# Designing a minibinder for a Micromonas EF-hand protein

The target is an EF-hand domain-containing protein from Micromonas.

Target sequence: MGCLISKETPTNAPAGRGPSALDVAQLKSYRDLFNRLDKNKDGKLTARELQEGALRELEFEATAKECKVLVDEVTSTGEVEFSEFLTVMCTGVGPAEEVLLRRFNSVRNKLKYHSADLVAVAG

Starting binder: QSKAEEIFEKMLKISESFKGSPKELFKINLSIFLEEYKKGLSKEDFKKVSRILWLMMFIFLYEN

Here is the predicted structure of the unmutated complex.
């Protein structure tokens, strides 16, 4: 069930149920992320927007065909809507995938964790 | 062991010793996937690996 990028504390209502248990902070974070990619603000991500986002944000020159391959996996319409994006972000993964994603995220955050974690470990 | 799992194991080995930026790591992982895609992947293996790449990209963007 975890959303791998959410570090916010959702509060807990143990009586919460299923996917609607995403809290407001998590939804806002996902909306902000989607909006970074949806450059023309039409509420849908196309393969071209993904390609342009990859070049802009990752300095990676993916081809239009490669981006279409990724988009078509997520949606049947050729344009990724926010609900389909949420499905990607909230679908569970297996143990090996989880470790891989955590390591990727750790590379992203190593400066922040480095100072705090080193003090705690050394103590 | 499926081809997707084989791809994930390769990505894992690279990430264990990786010392570069998150952008570099993502580019390497995407390149690995695209090489395997050119060789042919079952629909099931493609689905699994492409989902992970989507998640990596979004994690990177979320943290930037």
């Amino acid at each position: 069930m975890g959303c791998l990028i959410s570090k916010e504390t959702p509060t807990n209502a143990p009586a919460g149920r299923g996917p609607s248990a995403l809290d407001v902070a998590q939804l806002k974070s996902y909306r902000d992320l989607f909006n970074r990619l949806d450059k023309n603000k039409d509420g849908k991500l196309t393969a071209r927007e993904l390609q342009e986002g990859a070049l802009r944000e990752l300095e990676f020159e993916a081809t239009a065909k490669e981006c279409k391959v990724l988009v078509d996996e997520v949606t049947s319409t050729g344009e990724v809507e926010f609900s389909e994006f949420l499905t990607v972000m909230c679908t569970g993964v297996g143990p090996a995938e989880e470790v891989l994603l955590r390591r990727f995220n750790s590379v992203r955050n190593k400066l922040k964790y480095h100072s705090a974690d080193l003090v705690a470990v050394a103590g | 062991q499926s081809k997707a799992e084989e791809i994930f194991e390769k990505m894992l080995k690279i990430s264990e010793s990786f010392k570069g930026s998150p952008k570099e790591l993502f580019k390497i992982n995407l390149s690995i996937f695209l090489e395997e895609y050119k060789k042919g992947l079952s629909k099931e293996d493609f689905k699994k690996v492409s989902r992970i790449l989507w998640l990596m990209m979004f994690i990177f963007l979320y943290e930037n």

All structures and binding effects described here are computed, not measured.

## 1. F8Y, I52M and M57E

The first mutant changes F8 in binder helix 1 and I52 and M57 in helix 3. The parent, always the best design so far, has no reliable pose, so their contacts are unknown.

Predicted binding is reduced. The mutant also lacks a reliable pose, leaving no structural explanation.

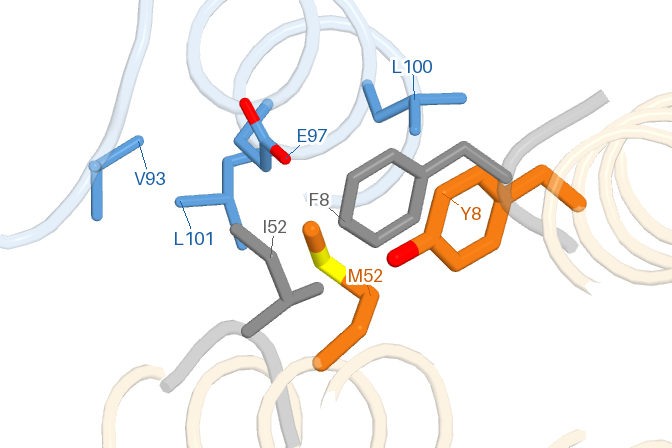
Changes I52M and F8Y near target V93, E97, L100 and L101, with old side chains gray, new ones orange and target residues blue. Dashes in these pictures mark polar contacts in a single prediction; the discussion ignores those that don't recur across predictions.

## 2. P22Q, F60H and L61M

Binder P22 lies in helix 2, and F60 and L61 in helix 3, all without assignable contacts.

The combination is predicted to be deleterious. The pose remains too uncertain to show why.

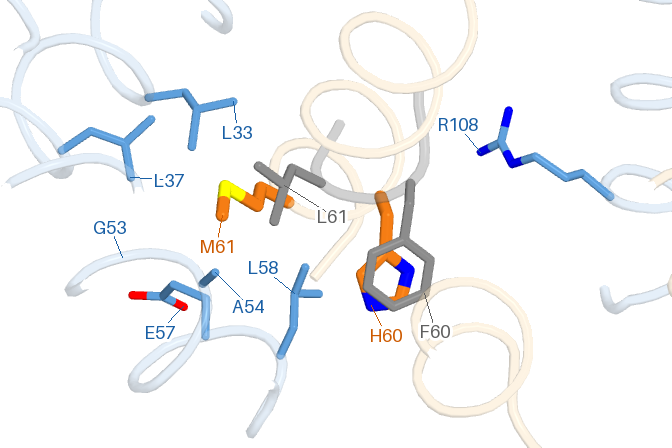
L61M and F60H near target L37, E57, L58 and R108.

## 3. F46A

This change trims binder F46, in helix 3, to a methyl side chain. Its original contacts are unknown.

Predicted binding is greatly improved, and the mutant becomes the parent. A credible pose emerges, although A46 only grazes target E73. The ring may have obstructed docking or the packing of the binder's own helices.

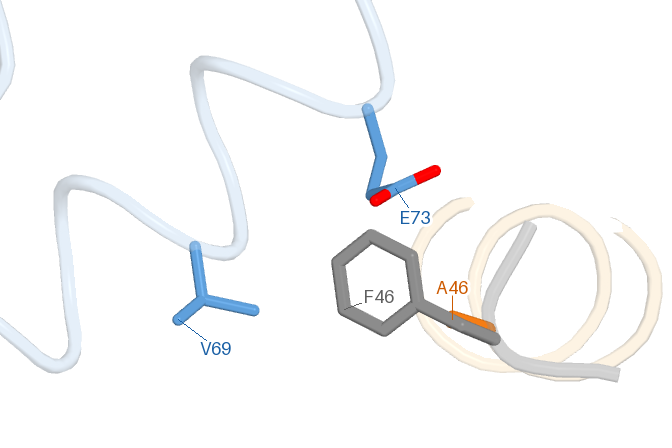
F46A beside target V69 and E73.

## 4. A46V, R51E and L55A

In binder helix 3, A46 grazes target E73, R51 hydrogen-bonds to the backbone of target V88, T91 and G92, and L55 packs against target L4, M89 and L101.

The modelled interaction gets weaker. V46 adds little contact, E51 loses the hydrogen bonds, and A55 reaches only target L101. Glutamate cannot donate to backbone carbonyls as arginine does, and alanine probably leaves a gap; either could contribute.

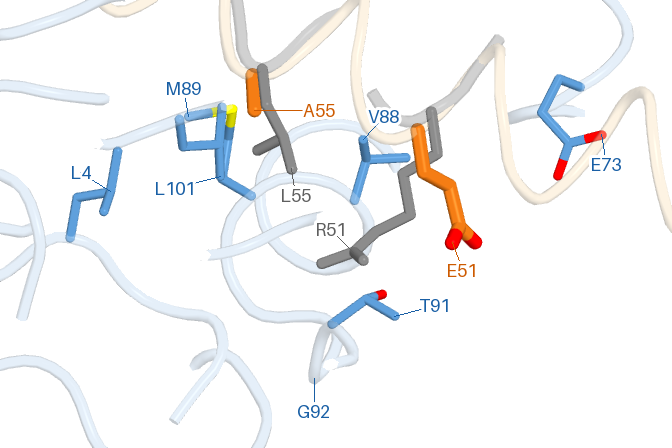
L55A and R51E near target V88, M89, T91 and L101.

## 5. N29S, Y37L and A46G

In binder helix 2, N29 brushes target F104 and Y37 rests on target V69. Binder A46 lightly touches target E73.

Predicted binding is weaker. L37 and G46 keep the old contacts, but S29 has no steady partner, and binder F8, L25 and R51 each lose an interaction. Glycine may loosen helix 3, though no single cause is isolated.

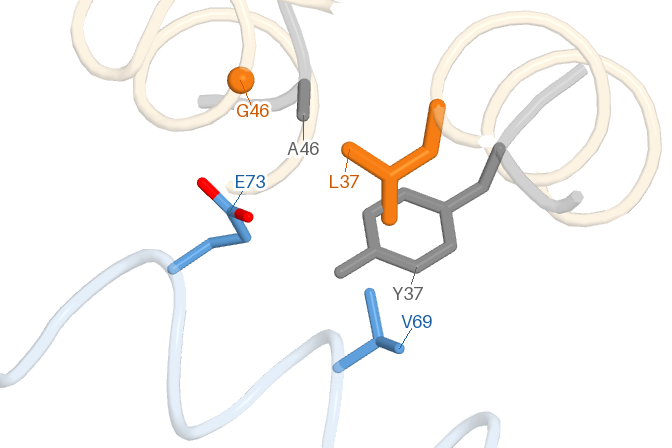
Y37L and A46G beside target V69 and E73.

## 6. F18H

Binder F18 sits in a loop and makes marginal contact with target V107.

The change is predicted to be neutral and is not kept. H18 touches the same valine just as lightly, suggesting that this peripheral position contributes little.

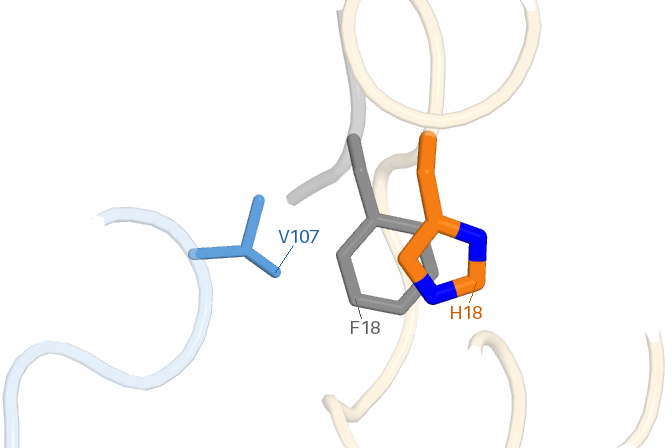
F18H beside target V107.

## 7. L53Y

Binder L53, in helix 3, packs against target L70.

Here predicted binding is reduced. Y53 reaches target F60 as well as L70, but binder F8 and M56 both lose target L100. The larger ring may shift the binder, gaining contact locally at a cost elsewhere.

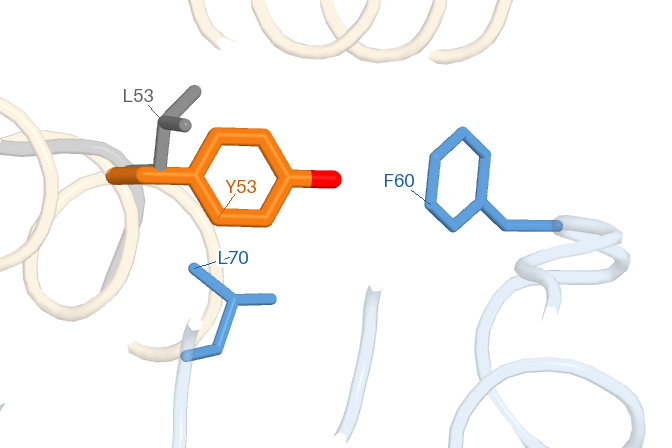
L53Y with target F60 and L70.

## 8. F8Y, L30F and L55K

This mutant alters every binder helix. F8 packs against target E97 and L100, L30 against target F60 and L70, and L55 against target L4, M89 and L101.

Predicted binding is stronger, making this the new parent. Y8 adds a hydrogen bond to target E97, and F30 extends to target E66. K55 packs along target M89, V93 and L101 and hydrogen-bonds to the backbone of target V88, M89 and T91, while binder R51 gives up its bonds to V88 and T91.

Lysine plausibly suits this site because its hydrocarbon stem packs while its amine meets carbonyls at a target helix's end. Credit belongs to the set, however, and F8Y also appeared in unsuccessful mutant 1.

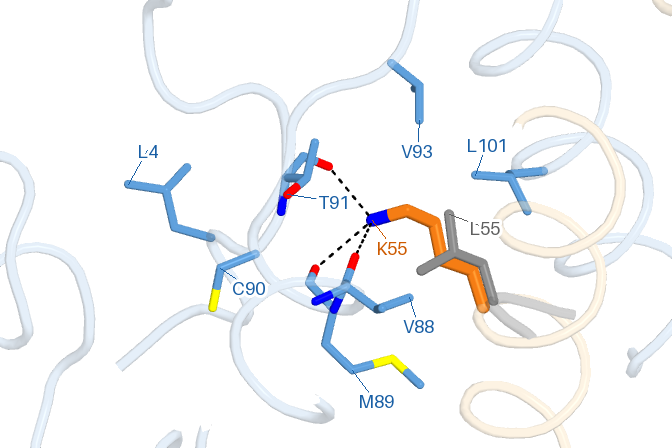
L55K among target V88, M89, T91, V93 and L101.

## 9. F30I, F33L and K38I

Along binder helix 2, F30 contacts target F60, E66 and L70, F33 contacts target V69, and K38 has no steady partner.

Predicted binding is essentially unchanged, so the parent stays. I30 retains only target F60 and L33 loses contact, while I38 picks up target K65 and E66. Gains and losses may cancel.

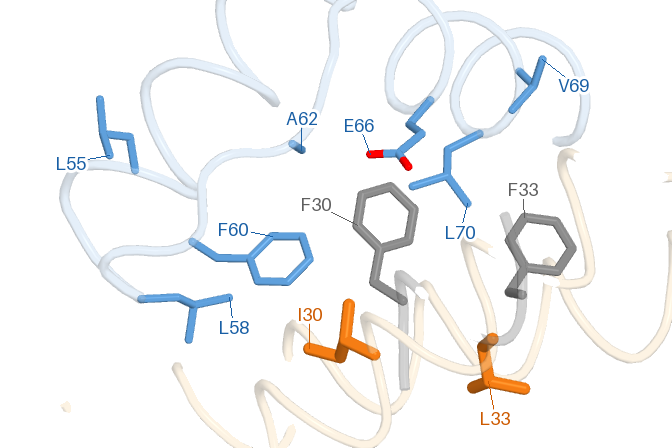
F30I and F33L near target F60, E66, V69 and L70.

## 10. Y37T

Binder Y37 lies against target V69.

Threonine here is predicted to be deleterious. T37 scarcely reaches the valine, and its branched side chain is less suited to a helix. Lost packing is a likely cause, though mutant 5 also fared worse with a leucine that kept the contact.

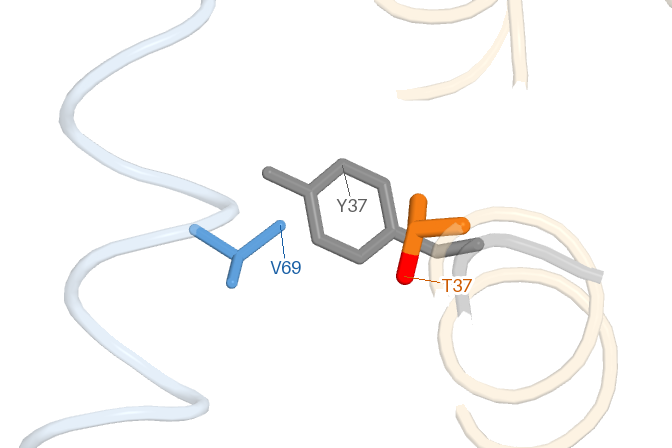
Y37T beside target V69.

## 11. E16D and R51H

Binder E16, in helix 1, grazes target R103, and binder R51 now packs against target V88.

The modelled interaction stays about the same, and neither change is retained. D16 forms a salt bridge with target R103, while H51 keeps V88 and hydrogen-bonds to the target's E73 backbone. These new polar bonds may only repay the cost of displacing water.

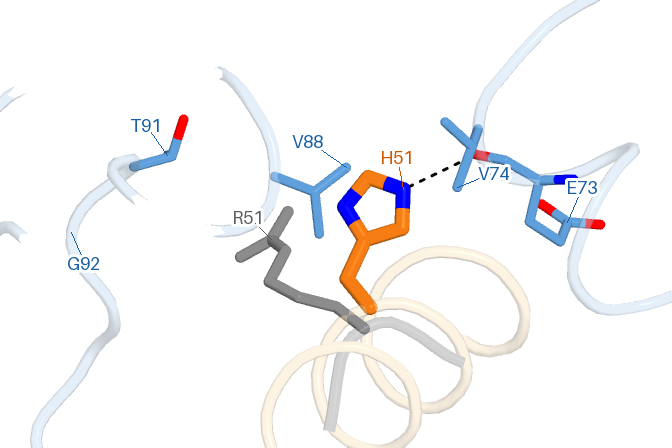
R51H near target E73, V88 and T91.

## 12. S31R

Binder S31, in helix 2, has no consistent target contact.

Arginine leaves predicted binding about unchanged and is not adopted here. R31 packs against target F60, hydrogen-bonds to the target's E61 backbone and forms a salt bridge with target E66. Immobilizing such a flexible side chain may offset these gains.

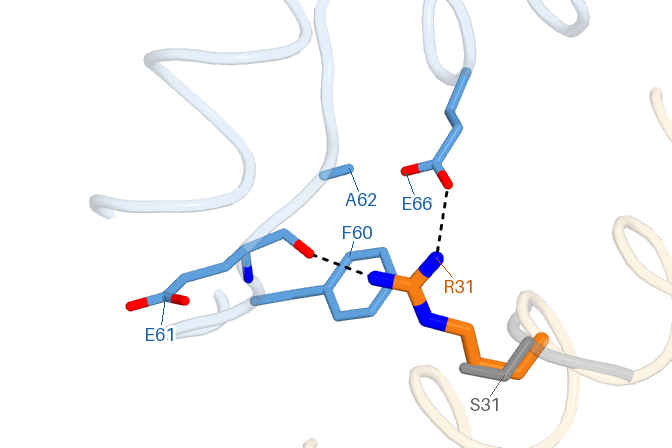
S31R with target F60, E61 and E66.

## 13. P22A, S31R and E63N

Binder P22 packs against target V107 and R108, and S31 has no steady partner. Binder E63, near the end of helix 3, packs against target R108 and forms a salt bridge with it.

Together the changes are predicted to be beneficial, and all carry forward. A22 and N63 still touch target R108, but the salt bridge disappears, R31 makes no steady contact, and binder I59 gains target L101. The contacts do not readily explain the result. Since S31R alone was neutral, the other changes probably contribute.

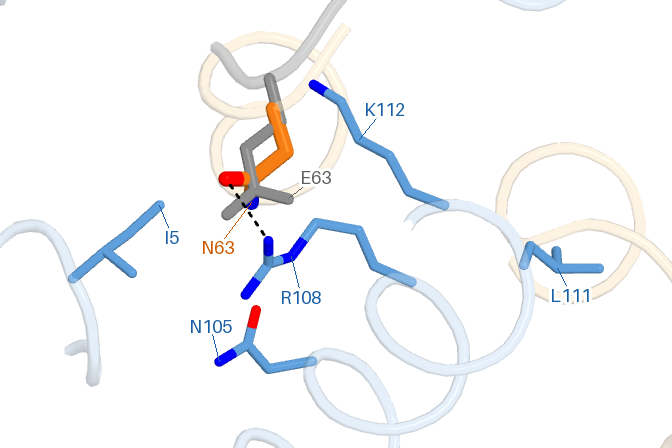
E63N near target N105 and R108.

## 14. I52L and F60Y

In binder helix 3, I52 packs against target E97 and L101, and F60 against target L58.

The modelled interaction gets stronger, and this mutant replaces the parent. L52 keeps the same partners, while Y60 adds target F104. Binder Y8 also reaches target A96, and the backbone of binder L12 hydrogen-bonds to target R103. Leucine's greater helix preference and tyrosine's broader packing could each help.

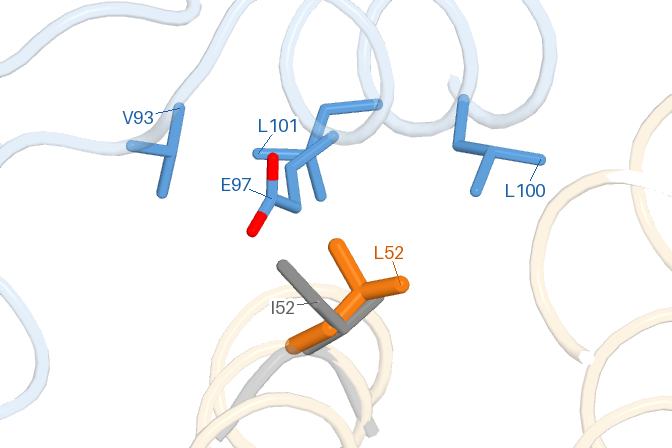
I52L near target V93, E97, L100 and L101.

## 15. E44K

Binder E44, early in helix 3, makes no lasting target contact.

The charge reversal is predicted to be neutral and is set aside. K44 likewise finds no partner, probably because it lies away from the interface.

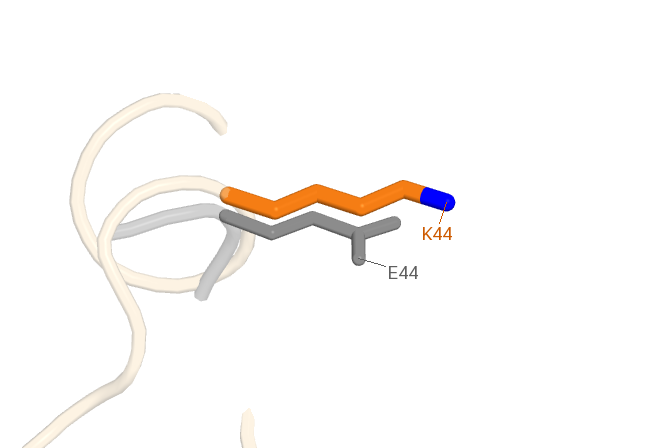
E44K, with no target residue close enough to draw.

## 16. M56L and F58V

In binder helix 3, M56 packs against target L100 and F104. Binder F58 fills a hydrophobic site formed by target L33, F34, L37, F85 and M89.

Predicted binding is weaker for this pair. L56 trades target L100 for L101, and V58 gains target I5 but loses F34 and L37. Binder residues 61 to 63 also shed interactions. Valine probably underfills the site, although M56L may share responsibility.

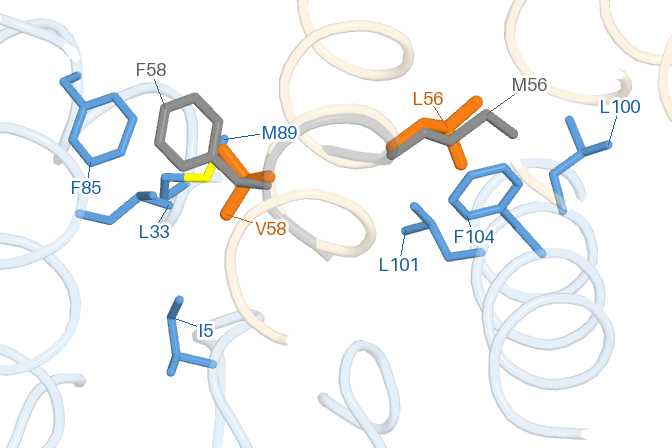
F58V and M56L near target L33, F85, M89, L100 and F104.

## 17. R31W, L52T and Y62L

In the current parent, binder R31 rests on target F60, L52 on target E97 and L101, and Y62, in helix 3, on target I5 and L33.

These changes are predicted to be deleterious. W31 has no steady partner, T52 hydrogen-bonds to target E97 but loses L101, and L62 exchanges target I5 for S29 and Y30. Binder Y8 loses target E97. Threonine may compete for that glutamate while sacrificing hydrophobic packing, but its effect is not isolated.

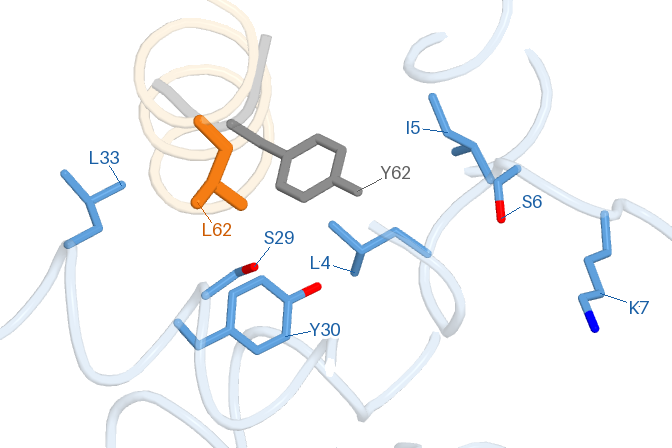
Y62L near target I5, S29, Y30 and L33.

## The resulting design

Mutant 14 is the best overall, with a confidently modelled interface and predicted binding far stronger than at the start. It carries F8Y, P22A, L30F, S31R, F46A, I52L, L55K, F60Y and E63N.

Final binder: QSKAEEIYEKMLKISESFKGSAKELFKINFRIFLEEYKKGLSKEDAKKVSRLLWKMMFIYLYNN

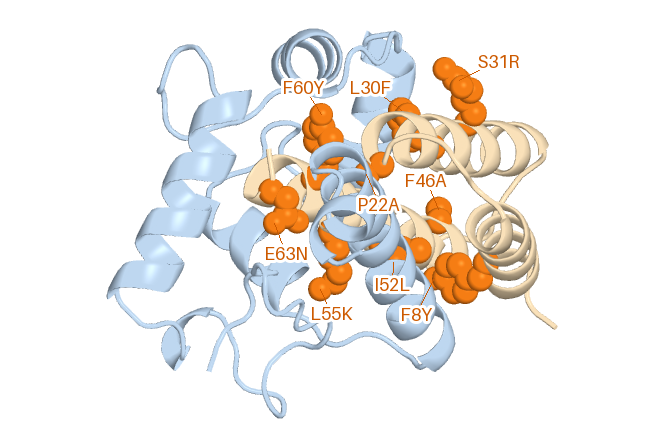
The final complex, with the target pale blue, the binder pale orange and side chains differing from the start as orange spheres.

## What the target wants

The predictions favor a largely hydrophobic helix 3 as the binder's core contact. Binder W54, never varied, lies among target L45, L50, L70, V74, V80 and V88, while F58 occupies the site around target F34, L37 and F85. Binder L52, M56, I59 and Y60 cover target L100, L101 and F104. Helix 2 adds aromatic packing through F26, F30 and Y37.

Hydrogen-bond donors that also pack appear well suited at binder positions 55, where lysine meets the target backbone, and 8, where tyrosine meets target E97. Both arrived within a combination. The clearest single lesson is alanine rather than phenylalanine at binder position 46.

The predictions disfavor tyrosine at binder position 53 and threonine at 37. Less directly, they discourage shrinking residues 55 and 58 or making 52 polar. Extra peripheral salt bridges bring no evident predicted gain, so preserving the hydrophobic fit appears to matter more.